User: The target is a PadR family transcriptional regulator from Halosegnis longus: MTAPADTELTRFQLHLLATVADTPAKGTAIQTQLETQYGSLGHARIYQNLDSLVEAGYVEKRPLDGRTNQYRLTDAGHEILAQEASFLIRYTTLEHPSEATRDDAADS

The starting antibody Fv is: VH: QVQLVQSGAELKKPGSSVKVSCKASGYDFTSKDMNWVKQAPGQGLEWIGRIDPGWDDTHYNQDFKDKATLTVDKSTNTAYMELSSLRSEDTAVYYCARQVFLVFDDWGQGTLVTVSS VL: DIQMTQSPSTLSASVGDRVTITCKASENIDVFLSWYQQKPGKAPKLLIYGAKLLETGVPSRFSGSGSGTDFTLTISSLQPDDFATYYCGQAYYRPATFGQGTKVEVK

Structure prediction before any mutation:
């Protein structure tokens, strides 16, 4: 079967989903990490899209305390993220063109 | 800069238990699953299980479900694996390994557990 | 459980040789295959993920290919530092599983 027909994830939502996968935490921590990519983002945009991902079944949220929520991916969220990653990997021959810089990284 | 530092070698009698520690540094401990892997002498790698430190969810290889117990202490950024009812076939090096996405990208140095009478 | 079968189990080679190791998964794991290097007394080290992507700091003489069930690790010109045991592994399906290993040793 193909991916779910409701793969209406925007590029922003896909990046948000990946950020939640990397930083399963409060919305403010997720926002901070996503802003390294996007620059300043409004709270409304972040939380509206987190709620869309929750409604789609890709993210679950839990109360952390009376005022904040904690987020992580569901199994379905992990699967859709894996499908998107597979597509990119299959159709890229990515060798970083500046591999000399990468080979010189302080990987000691 | 990610480091996983495991507790030292253990010499145990059959029937006893052992608790191996894995102290993490250089990343947000609660953001990545911690895995445990067994390597018996001269053998390959066998996955034991993993724990999500943020949500305390555990998943075990069925072969280890009655052998291993995985826990964490978030206050010290330390993962633990307890092996119970030790037998000679439990003699192995045990690794902790951090999971990022679908890969084990950083590994502890390993802990030799020797079970002999 | 996904069975991972490596070939060969042992390989004798000289510095400068092209080395090829294969890994076969018993079921389709897409591109979600990793390669690890292990030297005696040391922990495994991630070399390649996503079948073909090099981990940071891994020399470009290492390459990977494949998808589905059939995967290959290639060392284009073997160096002294490359004598080690190599494992393929997958963590896409639970339980995570590894190949039995391929020891690359001095000819």
């Amino acid at each position: 079967m193909t991916a779910p027909a409701d793969t209406e994830l925007t590029r922003f939502q896909l990046h948000l989903l990946a950020t939640v996968a990397d930083t399963p935490a409060k919305g403010t921590a997720i926002q901070t990490q996503l802003e390294t990519q996007y620059g300043s983002l409004g709270h409304a945009r972040i939380y509206q899209n987190l709620d869309s991902l929750v409604e789609a079944g890709y993210v679950e949220k839990r109360p952390l305390d009376g005022r904040t929520n904690q987020y992580r991916l569901t199994d379905a969220g992990h699967e859709i993220l894996a499908q998107e990653a597979s597509f990119l990997i299959r159709y890229t021959t990515l060798e970083h063109p500046s591999e000399a810089t990468r080979d010189d990284a302080a990987d000691s | 800069q990610v480091q996983l530092v495991q507790s030292g070698a253990e010499l145990k009698k059959p029937g006893s238990s052992v608790k191996v520690s894995c102290k993490a540094s250089g990343y947000d401990f609660t953001s990545k699953d911690m895995n445990w892997v067994k390597q018996a002498p001269g053998q390959g790698l066998e996955w034991i299980g993993r724990i999500d430190p943020g949500w305390d969810d555990t998943h075990y290889n069925q072969d280890f479900k009655d052998k291993a117990t995985l826990t964490v202490d978030k206050s010290t950024n330390t993962a633990y694996m307890e092996l119970s009812s030790l037998r000679s076939e439990d003699t192995a090096v045990y690794y902790c390994a951090r999971q990022v996405f679908l890969v084990f990208d950083d590994w502890g140095q390993g802990t030799l557990v020797t079970v002999s009478s | 459980d996904i069975q991972m079968t490596q070939s060969p189990s042992t390989l004798s080679a000289s510095v400068g040789d092209r080395v090829t190791i294969t890994c076969k998964a018993s079921e389709n794991i897409d591109v979600f295959l990793s390669w690890y290097q292990q030297k005696p007394g040391k922990a495994p080290k991630l070399l390649i993920y996503g079948a073909k992507l090099l981990e940071t700091g891994v020399p470009s003489r290492f390459s990977g290919s494949g998808s589905g069930t059939d995967f290959t690790l290639t060392i284009s010109s073997l160096q002294p530092d490359d004598f080690a045991t190599y494992y393929c592994g997958q963590a896409y399906y639970r339980p995570a599983t590894f190949g039995q290993g391929t020891k690359v040793e001095v000819k």

Where do they meet?

Reply: All structures and binding effects here are computed, not measured. Numbering is sequential along each chain; antibody residues are marked heavy or light, and the rest are the target's.

Heavy W55 lies across strand residues E60, R62, Q70, Y71 and R72. Heavy D52 and D57 form salt bridges with R72, and heavy K32 with D22. Heavy F101 and light V31, F32 and L53 cover a helical face from L81 to R90, while light D30 pairs with R90 and light Y92 hydrogen-bonds to E79.

User: What does heavy G54L + heavy D57K + light V31D do?

Reply: It is expected to be a much weaker binder, so the start remains the incumbent, or best design so far. No reliable pose emerges. Plausibly, lysine at heavy 57 in CDR-H2 repels its former partner R72, while aspartate suits I89 less than the CDR-L1 valine does.

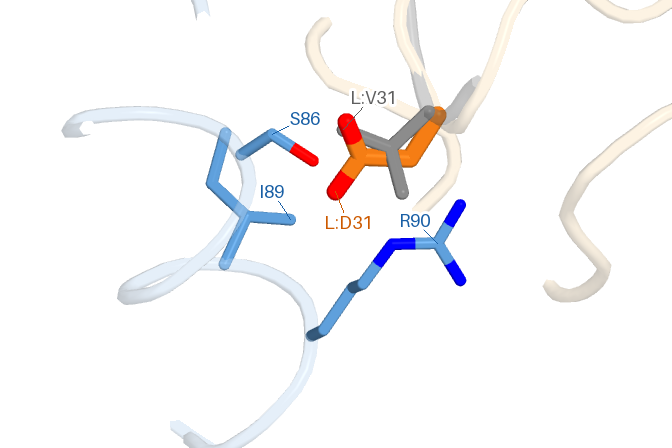
Light V31D overlaid on the earlier pose near S86, I89 and R90, with the old side chain gray, the new orange and target residues blue. Only one of the repeated predictions is pictured each time, with dashes for its possible hydrogen bonds; the text follows the consensus of the predictions, so the two can differ.

User: And heavy T30N + light G50K + light L53F?

Reply: Expect a far weaker binder, again without a dependable pose. In the incumbent, heavy T30 grazes P24, while light G50 and L53 in CDR-L2 sit by I89. Two larger side chains may crowd that helix.

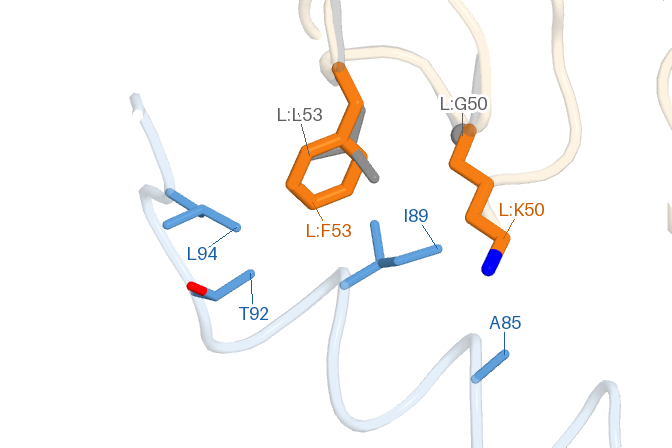
Light L53F + light G50K overlaid on the earlier pose near A85, I89, T92 and L94.

User: Heavy S31I + light Y93H?

Reply: This is expected to be a stronger binder and becomes the incumbent. In CDR-H1, serine only skims the target's loop, whereas isoleucine packs against T23 and P24. Nonpolar contact with the proline ring probably helps, since light 93 makes no lasting contact either way.

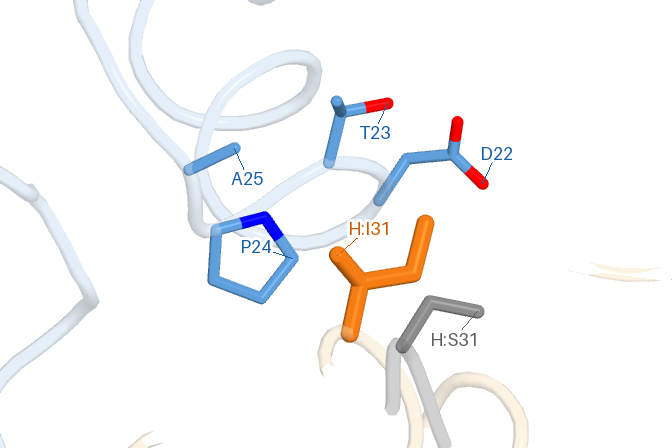
Heavy S31I beside D22, T23, P24 and A25.

User: Heavy V103Y + heavy F104L + light V31P?

Reply: The prediction is a weaker binder. Neither CDR-H3 position steadily touches the target. Proline at light 31 keeps S86 and I89 but loses R90, and light D30 drops its hydrogen bond to S86. The rigid ring may distort CDR-L1.

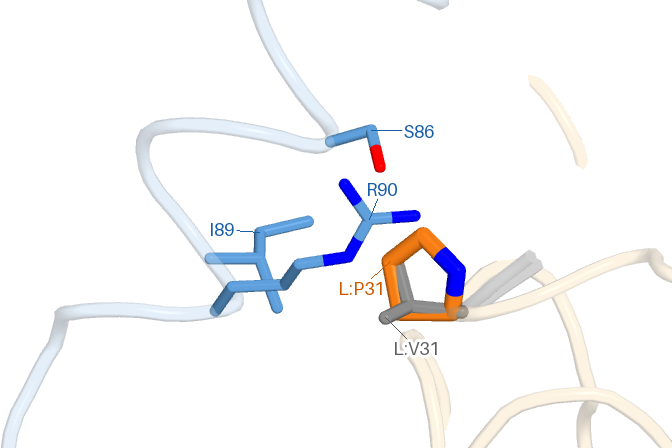
Light V31P beside S86, I89 and R90.

User: Heavy I31S + heavy W55F?

Reply: That pair is expected to be a weaker binder. Serine gives up the packing on T23 and P24. In CDR-H2, the smaller phenylalanine loses E60, though it adds a backbone hydrogen bond to R62. Both mutations shrink the nonpolar surface on offer.

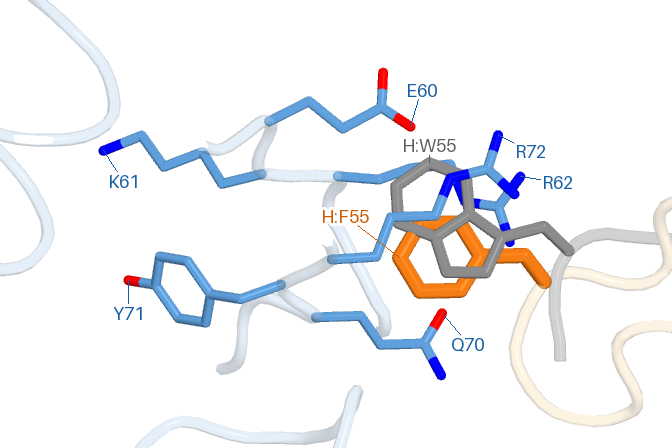
Heavy W55F against E60, R62, Q70, Y71 and R72.

User: Heavy W55S + light L53E?

Reply: A much weaker binder is expected, with no trustworthy pose. Serine cannot cover the strands as tryptophan does, and glutamate puts a charge beside hydrophobic I89. Either could be responsible.

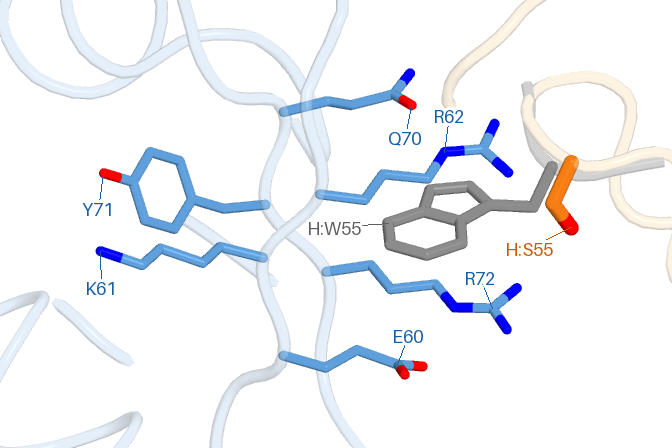
Heavy W55S overlaid on the earlier pose near E60, R62, Q70, Y71 and R72.

User: Heavy D33W + light Y49W?

Reply: This variant is expected to be a stronger binder, and both mutations carry forward. Neither original residue holds a contact. Heavy W33 in CDR-H1 now brushes R72, and light W49 in the framework brushes I89. They may fill space at the rim, but such faint contacts explain little.

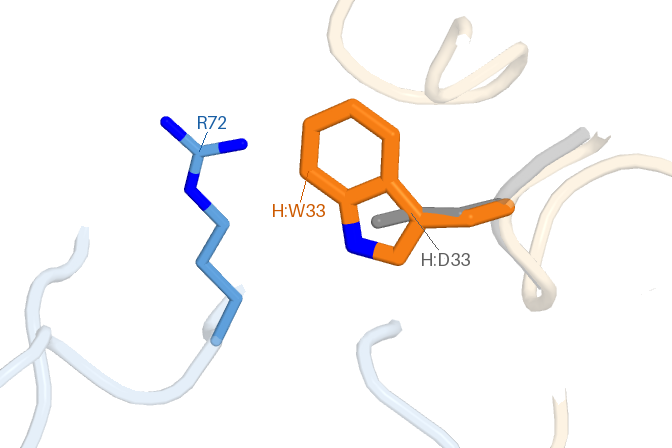
Heavy D33W near R72.

User: Heavy I31S + light W49Y + light H93Y?

Reply: We should expect a weaker binder. These reversions leave only heavy W33 changed from the start. The packing on T23 and P24 and the light W49 touch on I89 disappear, the pose moves, and heavy F101 loses A85. The three reverted residues evidently help as a group.

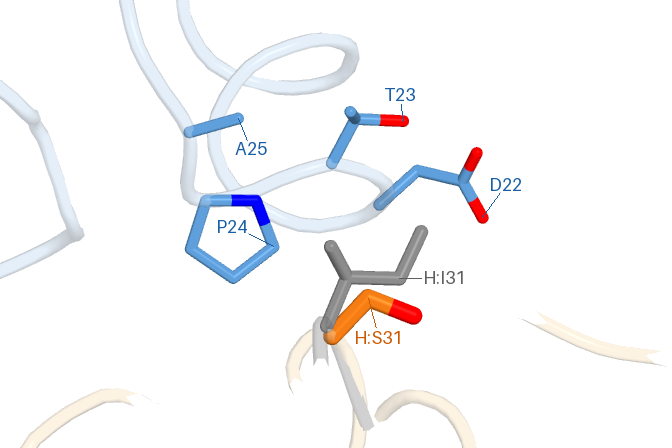
Heavy I31S beside D22, T23, P24 and A25.

User: What about heavy I31S + heavy W55F on this incumbent?

Reply: It is again expected to be a weaker binder. This time phenylalanine keeps all of tryptophan's contacts, while serine still loses the loop packing. That points toward heavy 31, without isolating it.

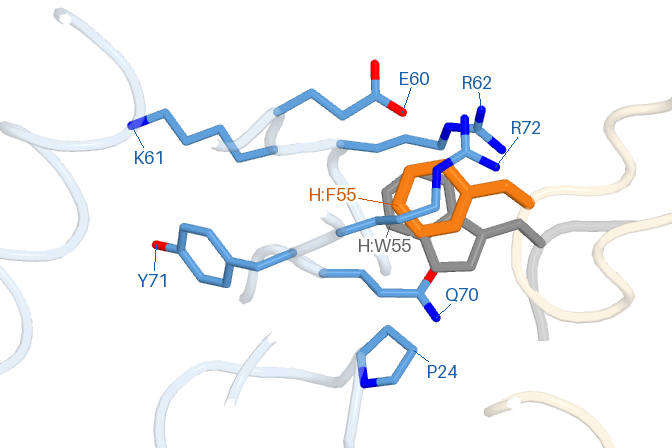
Heavy W55F with P24, E60, R62, Q70, Y71 and R72.

User: Heavy G54R + light L53M?

Reply: The predictions make it a weaker binder. Replacing the CDR-H2 glycine with arginine adds packing on A25 and Q70 and hydrogen bonds to Q70 and the P24 backbone. Methionine, however, leaves I89 and merely grazes T92. That loss, or strain from replacing a flexible glycine, may outweigh the gains.

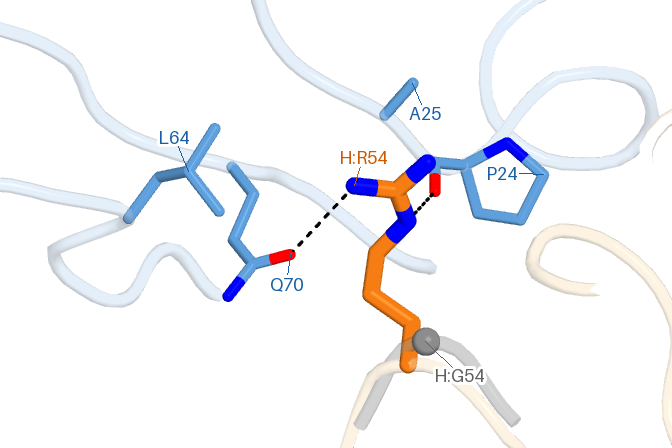
Heavy G54R among P24, A25, L64 and Q70.

User: Heavy W55Y + light L53P?

Reply: This is expected to be a far weaker binder, and its placement is uncertain. Tyrosine retains an aromatic ring for the strands, so I suspect proline, which could bend CDR-L2 and give up leucine's hold on I89.

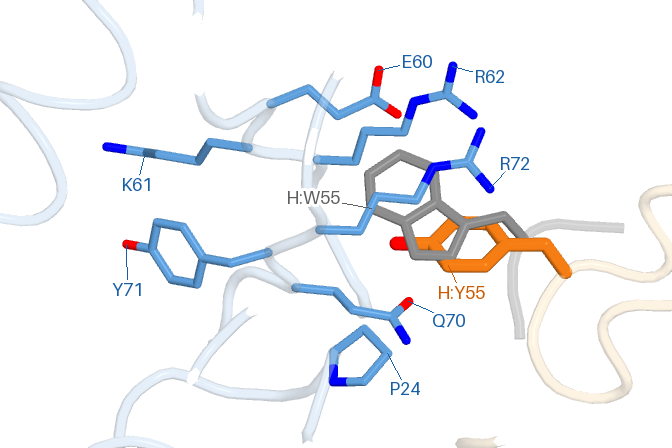
Heavy W55Y with P24, E60, R62, Q70, Y71 and R72.

User: Heavy D56S + light V31I?

Reply: It comes out as a weaker predicted binder. Isoleucine keeps valine's three partners. In CDR-H2, serine loses aspartate's faint contact with R62, and heavy G54 loses its backbone bond there, but heavy D57 gains a salt bridge to it. These trades give no clear explanation.

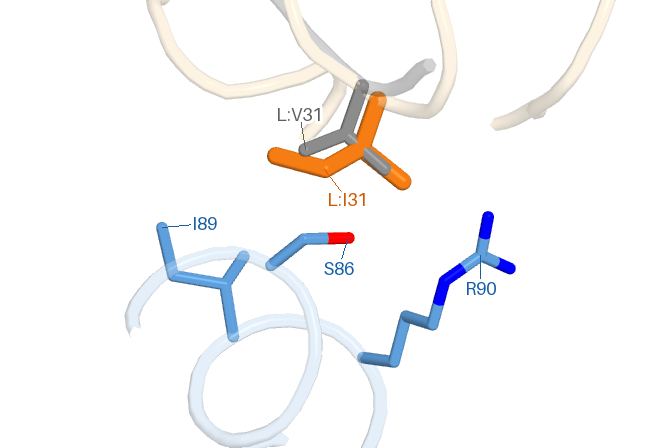
Light V31I beside S86, I89 and R90.

User: Heavy I31T + light Y92M?

Reply: A weaker binder is expected, and the pose changes. The smaller, more polar threonine holds P24 but not T23. In CDR-L3, methionine lacks the hydroxyl with which tyrosine can bond to E79, and makes no stable contact.

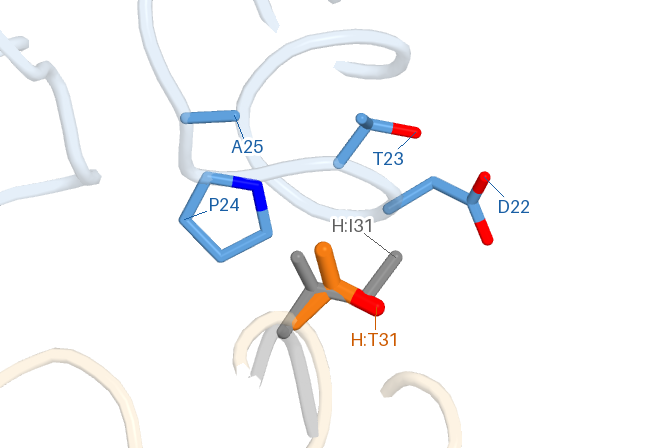
Heavy I31T beside D22, T23, P24 and A25.

User: Heavy I31F + heavy G54Y + light Y92F?

Reply: Together they are expected to give a much weaker binder. Heavy F31 extends the packing to A25, and heavy Y54 adds P24, A25 and Q70. But light F92 cannot hydrogen-bond to E79, and heavy F101 loses L81. Two new rings at one loop may unseat the antibody from the helix.

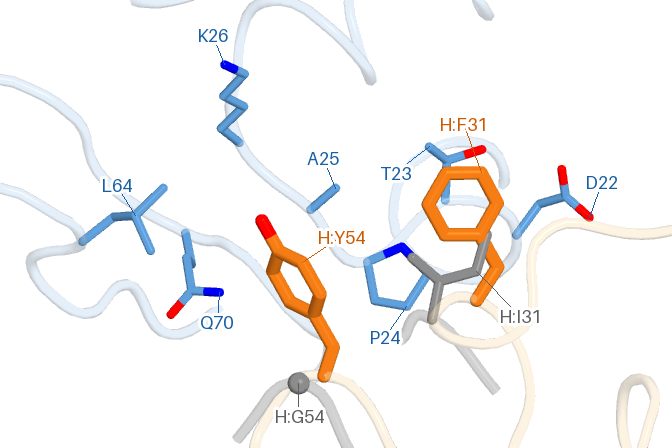
Heavy I31F + heavy G54Y around T23, P24, A25 and Q70.

User: Heavy I31S + heavy W33Y?

Reply: Here the expectation is a weaker binder. Tyrosine skims R72 just as tryptophan does, so the visible difference is once more serine's lost packing on T23 and P24.

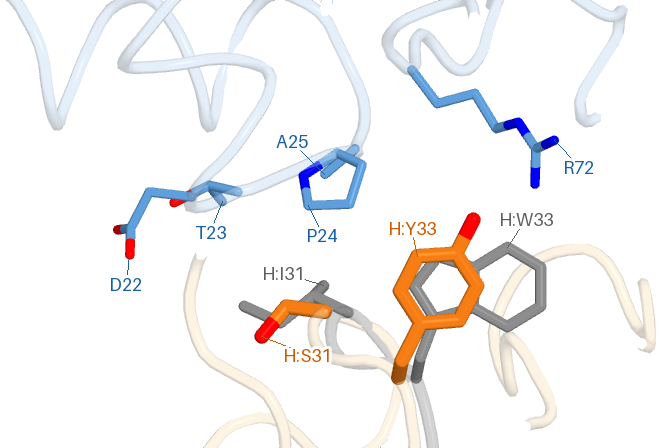
Heavy I31S + heavy W33Y with D22, T23, P24, A25 and R72.

User: Heavy D52L + heavy F104L + light E55Q?

Reply: This is expected to be a much stronger binder and takes over as incumbent. Heavy 52 in CDR-H2 trades its R72 salt bridge for leucine packing on P24. Heavy W55 leaves E60, packs on P24 and hydrogen-bonds to its backbone, while heavy G54 loses its bond to R62. Enclosing the proline may be worth more than a second acid at R72. The other two mutations make no steady contact, but could contribute indirectly.

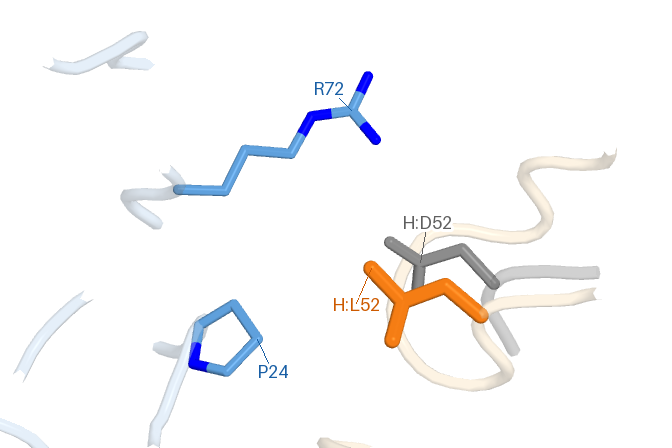
Heavy D52L with P24 and R72.

User: Light F32I + light L53K?

Reply: The pair is expected to be a far weaker binder. In CDR-L1, phenylalanine covers A82, A85 and S86, whereas isoleucine hardly reaches S86. Lysine abandons I89, and neighbouring helix contacts loosen too. The small alanines probably leave a surface that needs a broad hydrophobic partner.

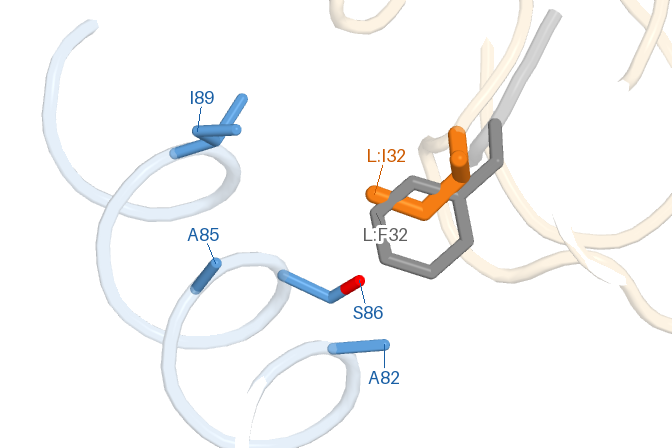
Light F32I beside A82, A85, S86 and I89.

User: Heavy D57N + light T56R?

Reply: Expect a much weaker binder. Neutral asparagine only grazes R72, removing the remaining salt bridge there. Heavy W55 also loses a hydrogen bond to Q70, and light F32 loses A85. Light 56 in CDR-L2 stays clear of the target, so the missing acid is the likelier cause.

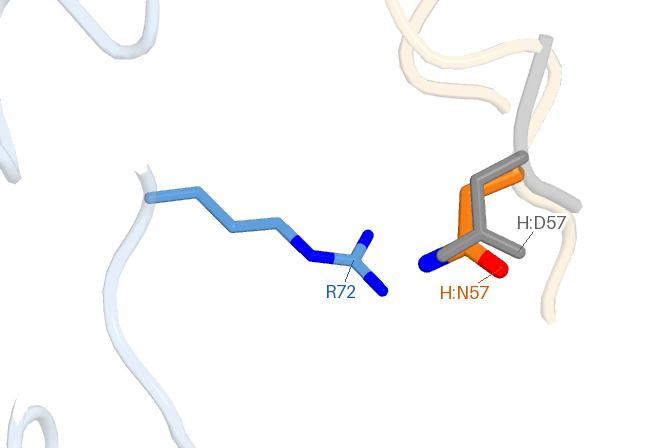
Heavy D57N near R72.

User: Which design is best overall?

Reply: The incumbent from step 16, expected to be a much stronger binder than the start. It carries heavy S31I + D33W + D52L + F104L and light Y49W + E55Q + Y93H: VH: QVQLVQSGAELKKPGSSVKVSCKASGYDFTIKWMNWVKQAPGQGLEWIGRILPGWDDTHYNQDFKDKATLTVDKSTNTAYMELSSLRSEDTAVYYCARQVFLVLDDWGQGTLVTVSS VL: DIQMTQSPSTLSASVGDRVTITCKASENIDVFLSWYQQKPGKAPKLLIWGAKLLQTGVPSRFSGSGSGTDFTLTISSLQPDDFATYYCGQAYHRPATFGQGTKVEVK

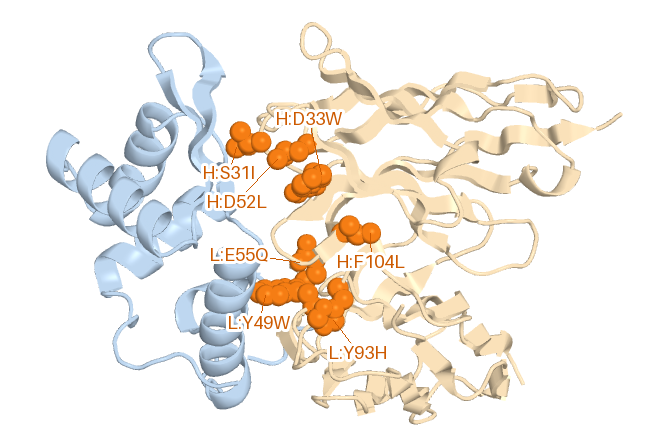
The final complex, with the target pale blue, the binder pale orange and side chains that differ from the start as orange spheres.

User: What does this target want from a binder?

Reply: The predictions favor hydrophobic packing around P24, from isoleucine at heavy 31 and leucine at heavy 52, with tryptophan at heavy 55 spanning that loop and the strands. On the helix, they favor aromatic heavy F101 and light F32 over the alanines, and aliphatic light V31 and L53 against I89.

The best design also keeps its polar partners: heavy K32 for D22, an acid at heavy 57 for R72, light Y92's hydroxyl for E79, light D30 and S67 for R90, and light K52 for the backbone of I89 and T92.

They disfavor small polar residues at heavy 31, bulk at heavy 54, charges or prolines facing I89, and losing the last acid at R72. Every step combines mutations, so each single-position preference remains an inference.